A glycine wedged between two phenylalanines sits in one strand of the target, a PqqD family protein from Sphingomonas. The binder is a nanobody of 124 residues.

Target sequence: MSADNPTFVRARDLLEAELGDELVALDARDGLCFGFNDVATAIWRQLATPTALSDLVDHLVADYDVTPTQCREDVSAALEIMAEHRLIRTI

Starting nanobody: DVQLVESGGGLVQPGGSLRLSCAYSGSTSSIARMDWYRQAPGKERELVAGILILYIGGADSTNYADSVKGRFTISRDSAKNTVYLQMNSLKPEDTAVYYCNARKWVGTELEDYWGQGTQVTVSS

Folding the sequences together gives this model.
Amino acid sequence: MSADNPTFVRARDLLEAELGDELVALDARDGLCFGFNDVATAIWRQLATPTALSDLVDHLVADYDVTPTQCREDVSAALEIMAEHRLIRTI
Amino acid sequence: DVQLVESGGGLVQPGGSLRLSCAYSGSTSSIARMDWYRQAPGKERELVAGILILYIGGADSTNYADSVKGRFTISRDSAKNTVYLQMNSLKPEDTAVYYCNARKWVGTELEDYWGQGTQVTVSS
Repeated sequence: MSADNPTFVRARDLLEAELGDELVALDARDGLCFGFNDVATAIWRQLATPTALSDLVDHLVADYDVTPTQCREDVSAALEIMAEHRLIRTI
Repeated sequence: DVQLVESGGGLVQPGGSLRLSCAYSGSTSSIARMDWYRQAPGKERELVAGILILYIGGADSTNYADSVKGRFTISRDSAKNTVYLQMNSLKPEDTAVYYCNARKWVGTELEDYWGQGTQVTVSS
């Protein structure tokens, strides 16, 4: 039950360049390049510090015009992709 | 290095359609964004459409100049290393040389790579 609110943090150091509301990034160590849309960019910025899932959702609901249910789904989907690429880790 | 080759330009009547292709090759793994620009005689080169190459956040993110929204569509076929610009409802003011651009990480900086361009002429 309490494990339903994991805390995430960045697991890579990336070189970043902003393109409007979007972000492109590079891991200089292995040459991997990443593109983040506006939602993924907002999540990535929050994860500069350890942030719980509930706080991520609350932050994005406040900043974007979406329902809480849709926001949770979008955040969760973005986090799964980020974890798959080892951009984030759970603590 | 990245090499970009545009094709698909030509002469077309107002209201007609063309599809431009930009084949990209070489060191392409760190391309972050591809854009179409155009330059009409006596004018500055202007952004027409762009596509952000996403690893995170779903499908590729696209954007358009106001003057082409609803008429032009940018798309990418990653298997063929090609970006397309579908141009519908063409107007004489769309007449220009169209250039493909790639923004690619080289070391720690983004660098631009340009094709040689393809001429689009919309005339009765």

The structures here are computed, so every effect on binding is a prediction and not a measurement. Numbering is sequential along each chain, with no antibody scheme, and edits are always in the binder.

## An arginine and a glycine

The starting design has no reliable pose, so its contacts are unknown. What comes of R33L in CDR1 with G57S in CDR2?

The mutant underperforms in silico. It loses a charge and some backbone freedom, but it cannot be placed either, so contacts offer no explanation.

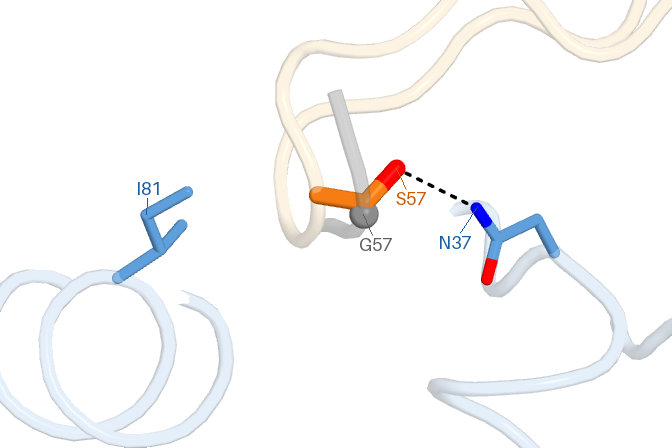
G57S near target N37 and I81, with the old side chain gray, the new one orange and target residues blue. Each close-up shows one of several predicted models, with close polar atoms joined by dashes; the text follows the consensus of the predictions, so the two can differ.

## Two conservative edits

What about A32V in CDR1 and I56L in CDR2, again on the starting design?

Predicted binding is essentially unchanged, and neither edit is kept. A credible pose does appear: V32 lies against target V24 and C33, while L56 meets target F34 and H85 and makes a backbone hydrogen bond to the histidine.

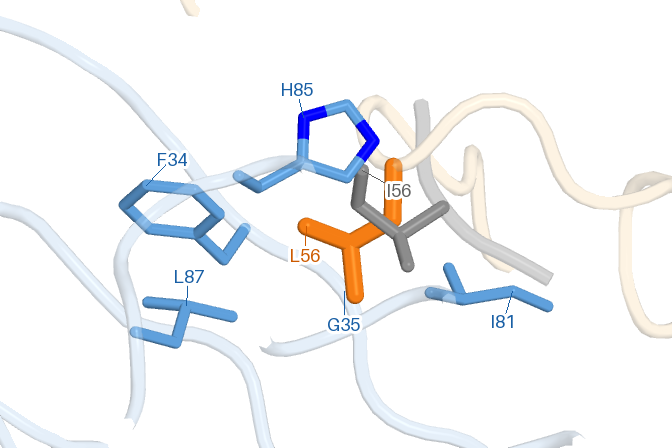
I56L near target F34, G35 and H85, with the old binder laid onto the new pose.

## Branched side chains

How does the starting design respond to S29L in CDR1 with W105I and L110I in CDR3?

Predicted binding is reduced. With no dependable pose, the cause stays open.

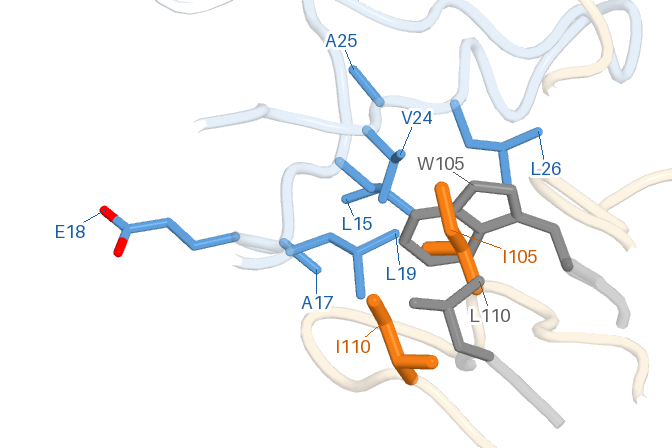
W105I and L110I near target L15, A17, V24 and L26.

## Exchanging two aromatics

Suppose CDR2 takes Y55I and G57Q while CDR3 takes W105M. Which way does the design move?

It underperforms the start in silico. Two aromatic side chains are gone, but the pose is too uncertain to say whether that matters.

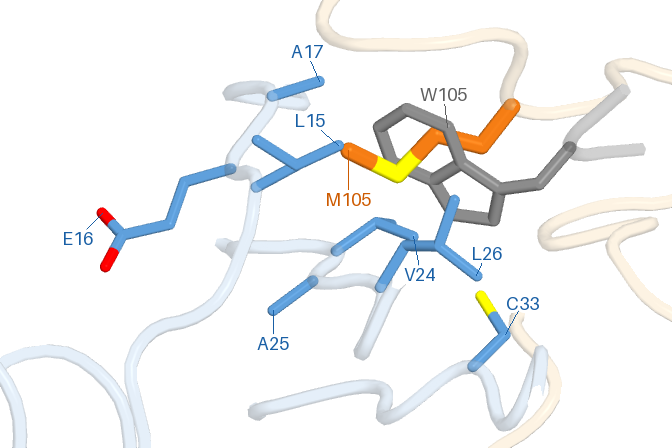
W105M near target L15, A17, V24 and L26.

## One edit in each loop

What do R33Y, I56M and L110W, one in each CDR, do together?

They are predicted to diminish binding. Again, there are no trustworthy contacts to interpret.

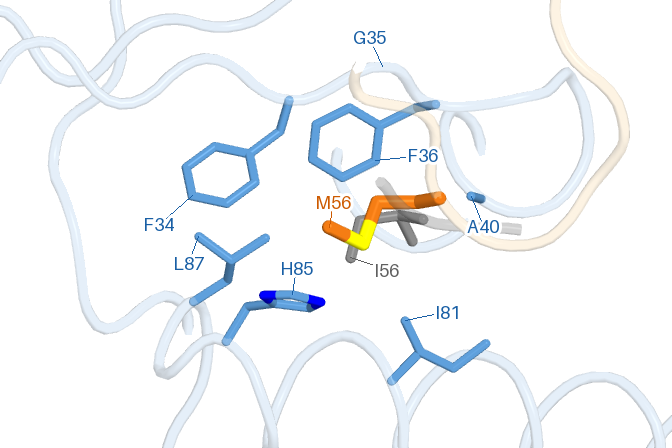
I56M near target F34, F36, I81 and L87.

## Positions 32, 54 and 105

The start is still the best design so far. What if A32I enlarges a CDR1 side chain, L54S makes a CDR2 position polar, and W105F trims a CDR3 ring?

The combination is predicted to be damaging. Its pose is unresolved, and no single edit can be blamed.

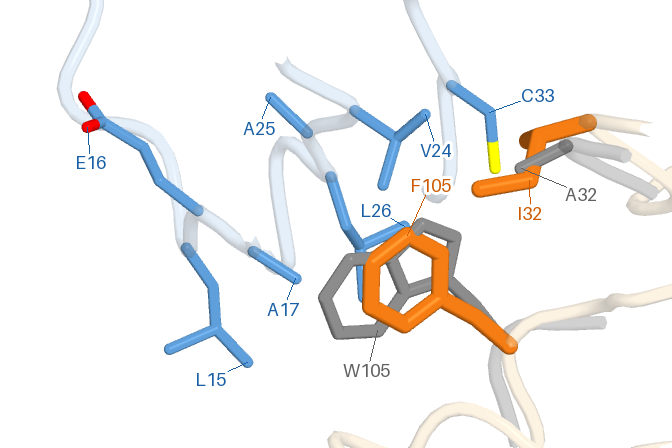
W105F and A32I near target L15, V24, L26 and C33.

## A pair in CDR2

How does the starting design fare when I56L returns, this time beside the polar edit L54N?

The modelled interface improves greatly, and both edits are carried forward. N54 and L56 each form a backbone-to-backbone hydrogen bond with target G35, the glycine between the phenylalanines, much as neighbouring strands pair. The L56 side chain enters a hydrophobic pocket of target F36, A40, A78, I81, M82 and L87.

The pairing plausibly fixes the loop while the leucine buries nonpolar surface. Since I56L gives no gain alongside A32V, position 54 may matter, though it is never edited alone.

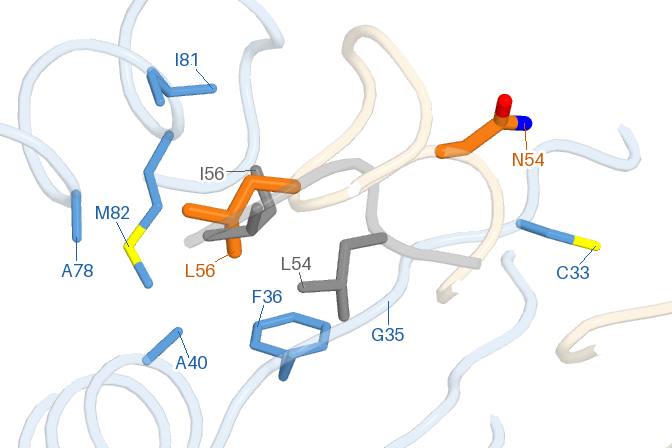
I56L and L54N near target G35, F36, I81 and M82.

## A leucine and two glycines

In the new best design so far, L52 rests on target G35, F36 and N37, G58 grazes target H85, and G107 in CDR3 brushes target L26. What follows from L52I, G58R and G107N?

Predicted binding is sharply reduced, and the pose becomes uncertain. The glycines may permit loop shapes that other residues resist, or isoleucine may fit the target strand less well.

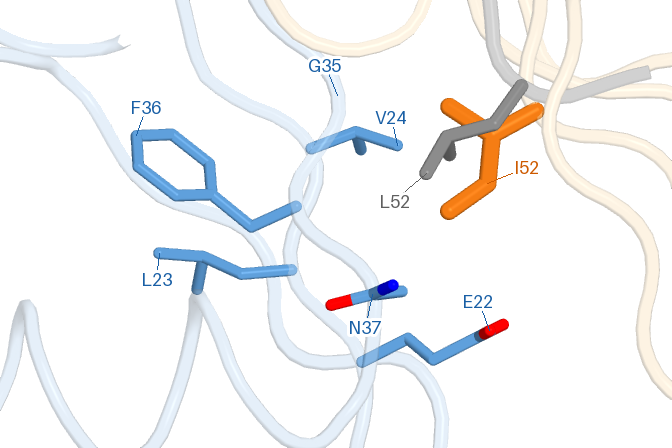
L52I near target E22, G35, F36 and N37.

## Lysine, proline and glycine

Beside binder L52, I53 lightly touches target F34 and G35, while L110 lies on target A17, L19 and V24. What would you expect from L52K, I53P and L110G?

This mutant underperforms badly in silico and has no clear pose. Any of the edits could contribute: lysine puts charge at a packing position, proline constrains the backbone near the paired segment, and glycine deletes a hydrophobic contact.

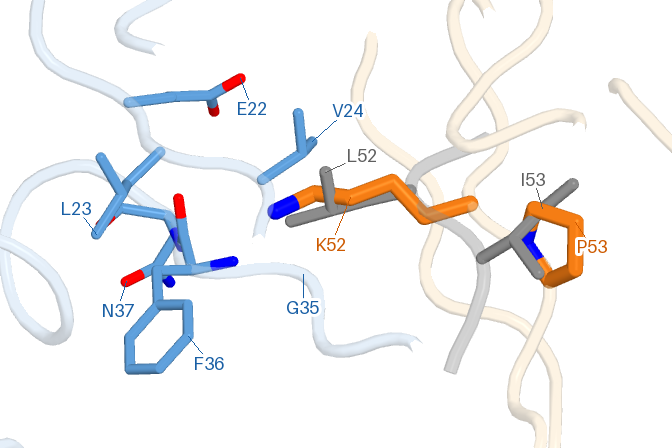
L52K and I53P laid onto the earlier design's pose, near target E22, G35 and N37.

## Three residues in a row

Binder N54 and L56 pair with target G35, L56 occupies the pocket, and Y55 leans on target N37. What happens with N54Y, Y55P and L56I?

Predicted binding is improved, and all three edits stay. Both backbone bonds to G35 survive. Y54 adds packing against target C33 and F34, while P55 only skims G35. I56 contacts target F34, F36, I81 and L87 and gains a backbone hydrogen bond to target H85, as binder G57 loses one. Binder L52 trades target N37 for E22.

Backbone pairing can outlast a change of side chains. The tyrosine's added surface and the proline's stiffness may both help, but their shares cannot be separated.

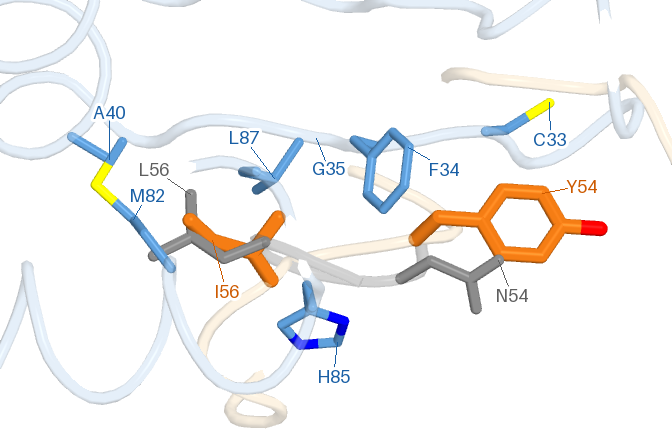
L56I and N54Y near target C33, F34, G35 and H85.

## Moving an arginine

In CDR1, A32 touches target V24, and R33 lies along target L19 and forms a salt bridge with target E22. What does shifting the charge through A32R and R33F do?

The modelled interface deteriorates severely, leaving no reliable pose. Phenylalanine cannot replace the salt bridge, and arginine may be too bulky for the alanine's place.

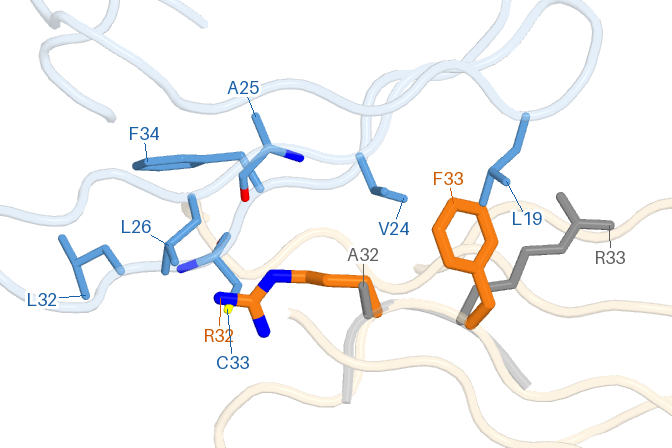
R33F and A32R laid onto the earlier design's pose, near target L19, V24 and C33.

## Positions 56 and 107

Binder I56 sits in the pocket, and G107 just reaches target L15 and L26. How do I56L and G107Y compare?

They are predicted to be tolerated, with no real gain, and are not kept. L56 retains the bond to target G35 and contacts F34, F36, M82, H85 and L87, though without the hydrogen bond to H85. Y107 hardly meets target L26. The pocket seems to accept either isomer, and the new ring finds little to cover.

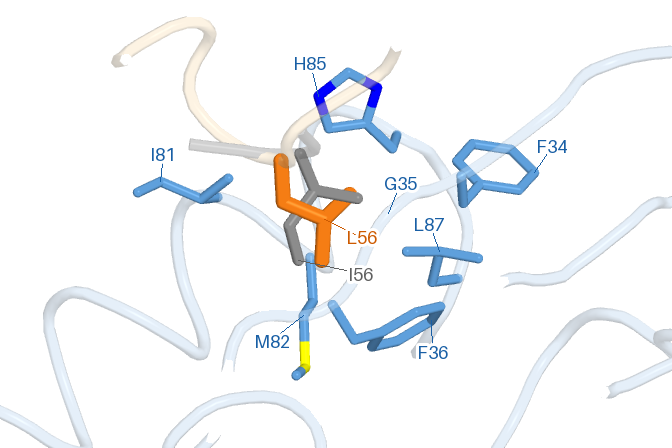
I56L near target F34, F36, M82 and H85.

## Positions 52 and 105

Binder L52 contacts target E22 and G35, and W105 spreads across target L15, E16, A17, V24, A25 and L26. Where do L52K and W105Y lead?

They are predicted to diminish binding greatly, and the mutant cannot be placed with confidence. A lysine near a glutamate does not guarantee a useful salt bridge, and tyrosine may cover this broad patch less fully than tryptophan.

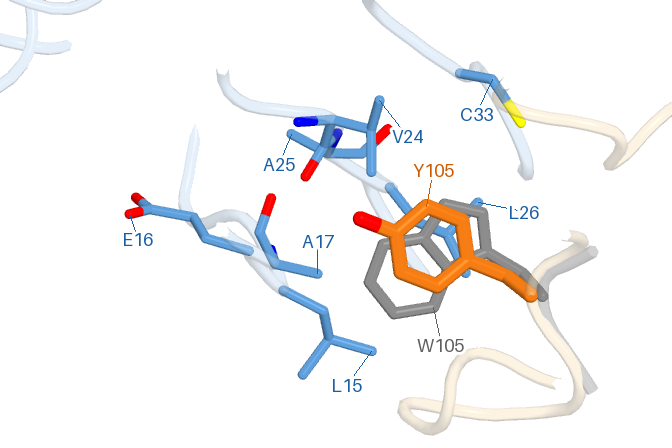
W105Y laid onto the earlier design's pose, near target L15, A17, V24 and L26.

## Positions 55 and 110

Binder P55 makes only glancing contact with target G35, while L110 rests on target A17 and V24. What is the effect of P55K with L110I?

Predicted binding is much reduced, and no firm pose remains. Proline may shape CDR2 despite touching so little, or isoleucine, which branches closer to the backbone, may disturb CDR3.

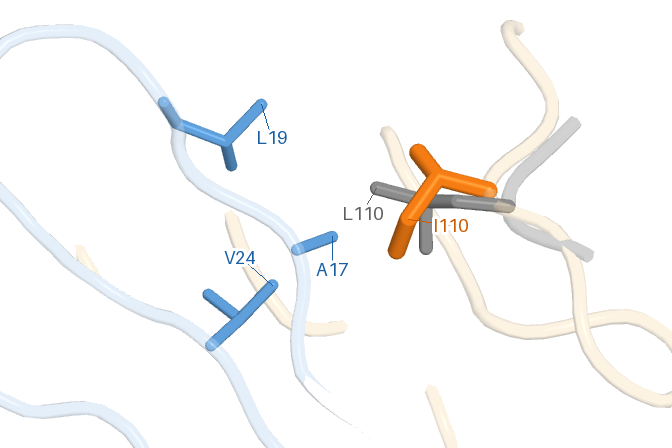
L110I near target A17, L19 and V24.

## Swapping isomers

With I56 in the pocket and L110 on target A17 and V24, what if the two trade identities through I56L and L110I?

The mutant underperforms in silico. L56 still pairs with target G35 and occupies the pocket, and I110 still touches A17 and V24, so the contacts do not explain the loss. Because I56L is tolerated alongside G107Y, suspicion falls on L110I, without proof.

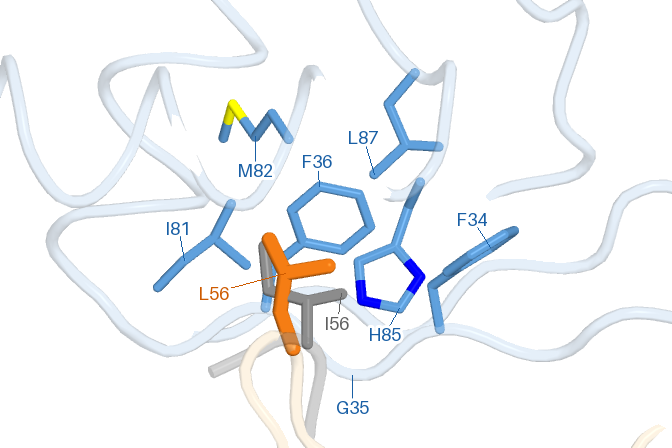
I56L near target G35, F36, I81 and M82.

## Positions 29 and 110

Binder S29 grazes target C33 from CDR1, and L110 still lies on target A17 and V24. How do S29G and L110F fare?

The pair is predicted to be highly damaging, and the pose is no longer dependable. A rigid ring may not fit the leucine's space, or glycine may loosen CDR1.

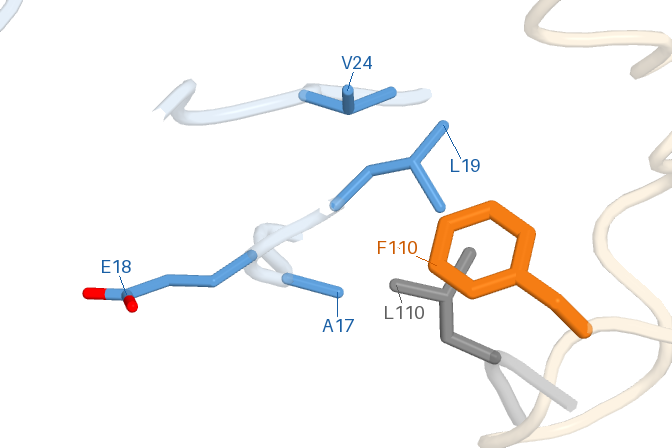
L110F near target A17, L19 and V24.

## Moving a tryptophan

Binder W105 covers the patch around target A17 and V24, and T108 touches target L15. What if W105I and T108W relocate the tryptophan within CDR3?

The modelled interface deteriorates markedly, with no convincing pose. Isoleucine probably cannot span the same surface, and a tryptophan three residues along may be poorly placed to compensate.

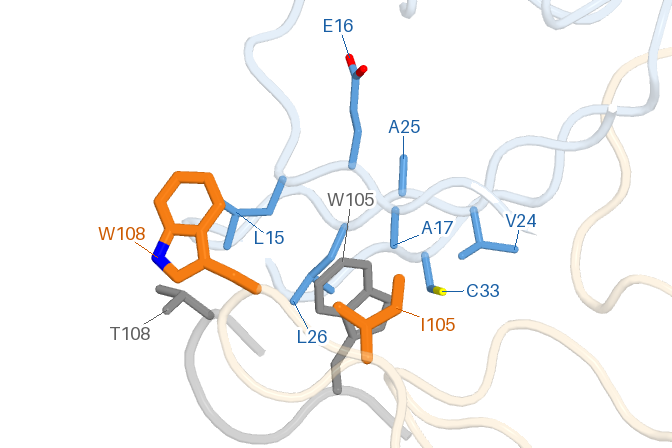
W105I and T108W near target L15, A17, V24 and L26.

## Two small residues

Binder S30 in CDR1 scarcely reaches target C33, and G57 in CDR2 only brushes target I81. What comes of enlarging them with S30T and G57M?

The edits are predicted to boost binding, and both are kept. T30 now sits against C33, and M57 reaches target A40, A78, I81 and M82. Flexible, nonpolar methionine seems well suited to this helical side of the pocket, although threonine's extra methyl group may share the credit.

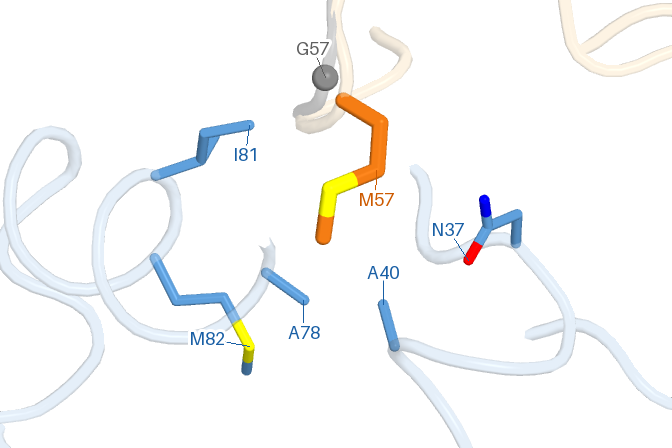
G57M near target A40, A78, I81 and M82.

## What the target asks of a binder

That mutant is the best design overall and far outperforms the start in silico. It carries S30T, L54Y, Y55P and G57M, with position 56 back at its original isoleucine.

Final sequence: DVQLVESGGGLVQPGGSLRLSCAYSGSTSTIARMDWYRQAPGKERELVAGILIYPIMGADSTNYADSVKGRFTISRDSAKNTVYLQMNSLKPEDTAVYYCNARKWVGTELEDYWGQGTQVTVSS

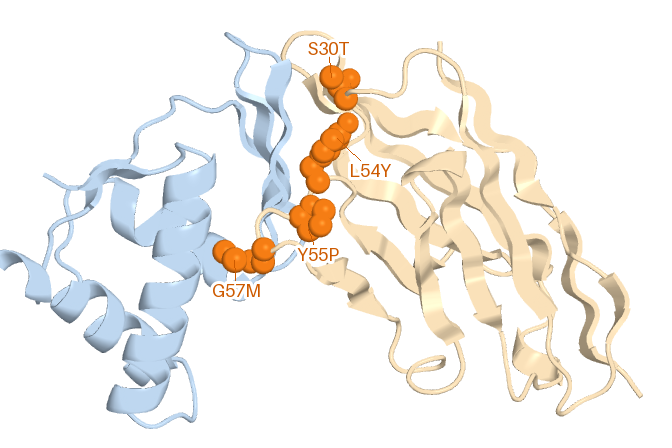
The final complex, with the target pale blue, the binder pale orange and side chains that differ from the start as orange spheres.

The predictions favor a CDR2 whose backbone pairs with target G35 at binder positions 54 and 56. Around that pairing, they favor tyrosine at 54 against target C33 and F34, proline at 55, isoleucine or leucine at 56 in the hydrophobic pocket, and methionine at 57 toward the helices.

Elsewhere, the favored binder has threonine at 30 on target C33, a small residue at 32 on target V24, and arginine at 33 bridging to target E22. That glutamate also meets binder L52 and hydrogen-bonds to framework S61. In CDR3, the broad ring of W105 covers the target strands, supported by R103 on target L19, T108 on target L15 and L110 on target V24.

The predictions argue against removing the arginine at 33, shrinking W105, or replacing L52 or L110, even with isoleucine. Every mutant that does so underperforms in silico, though each also carries other edits, so these cautions remain inferences.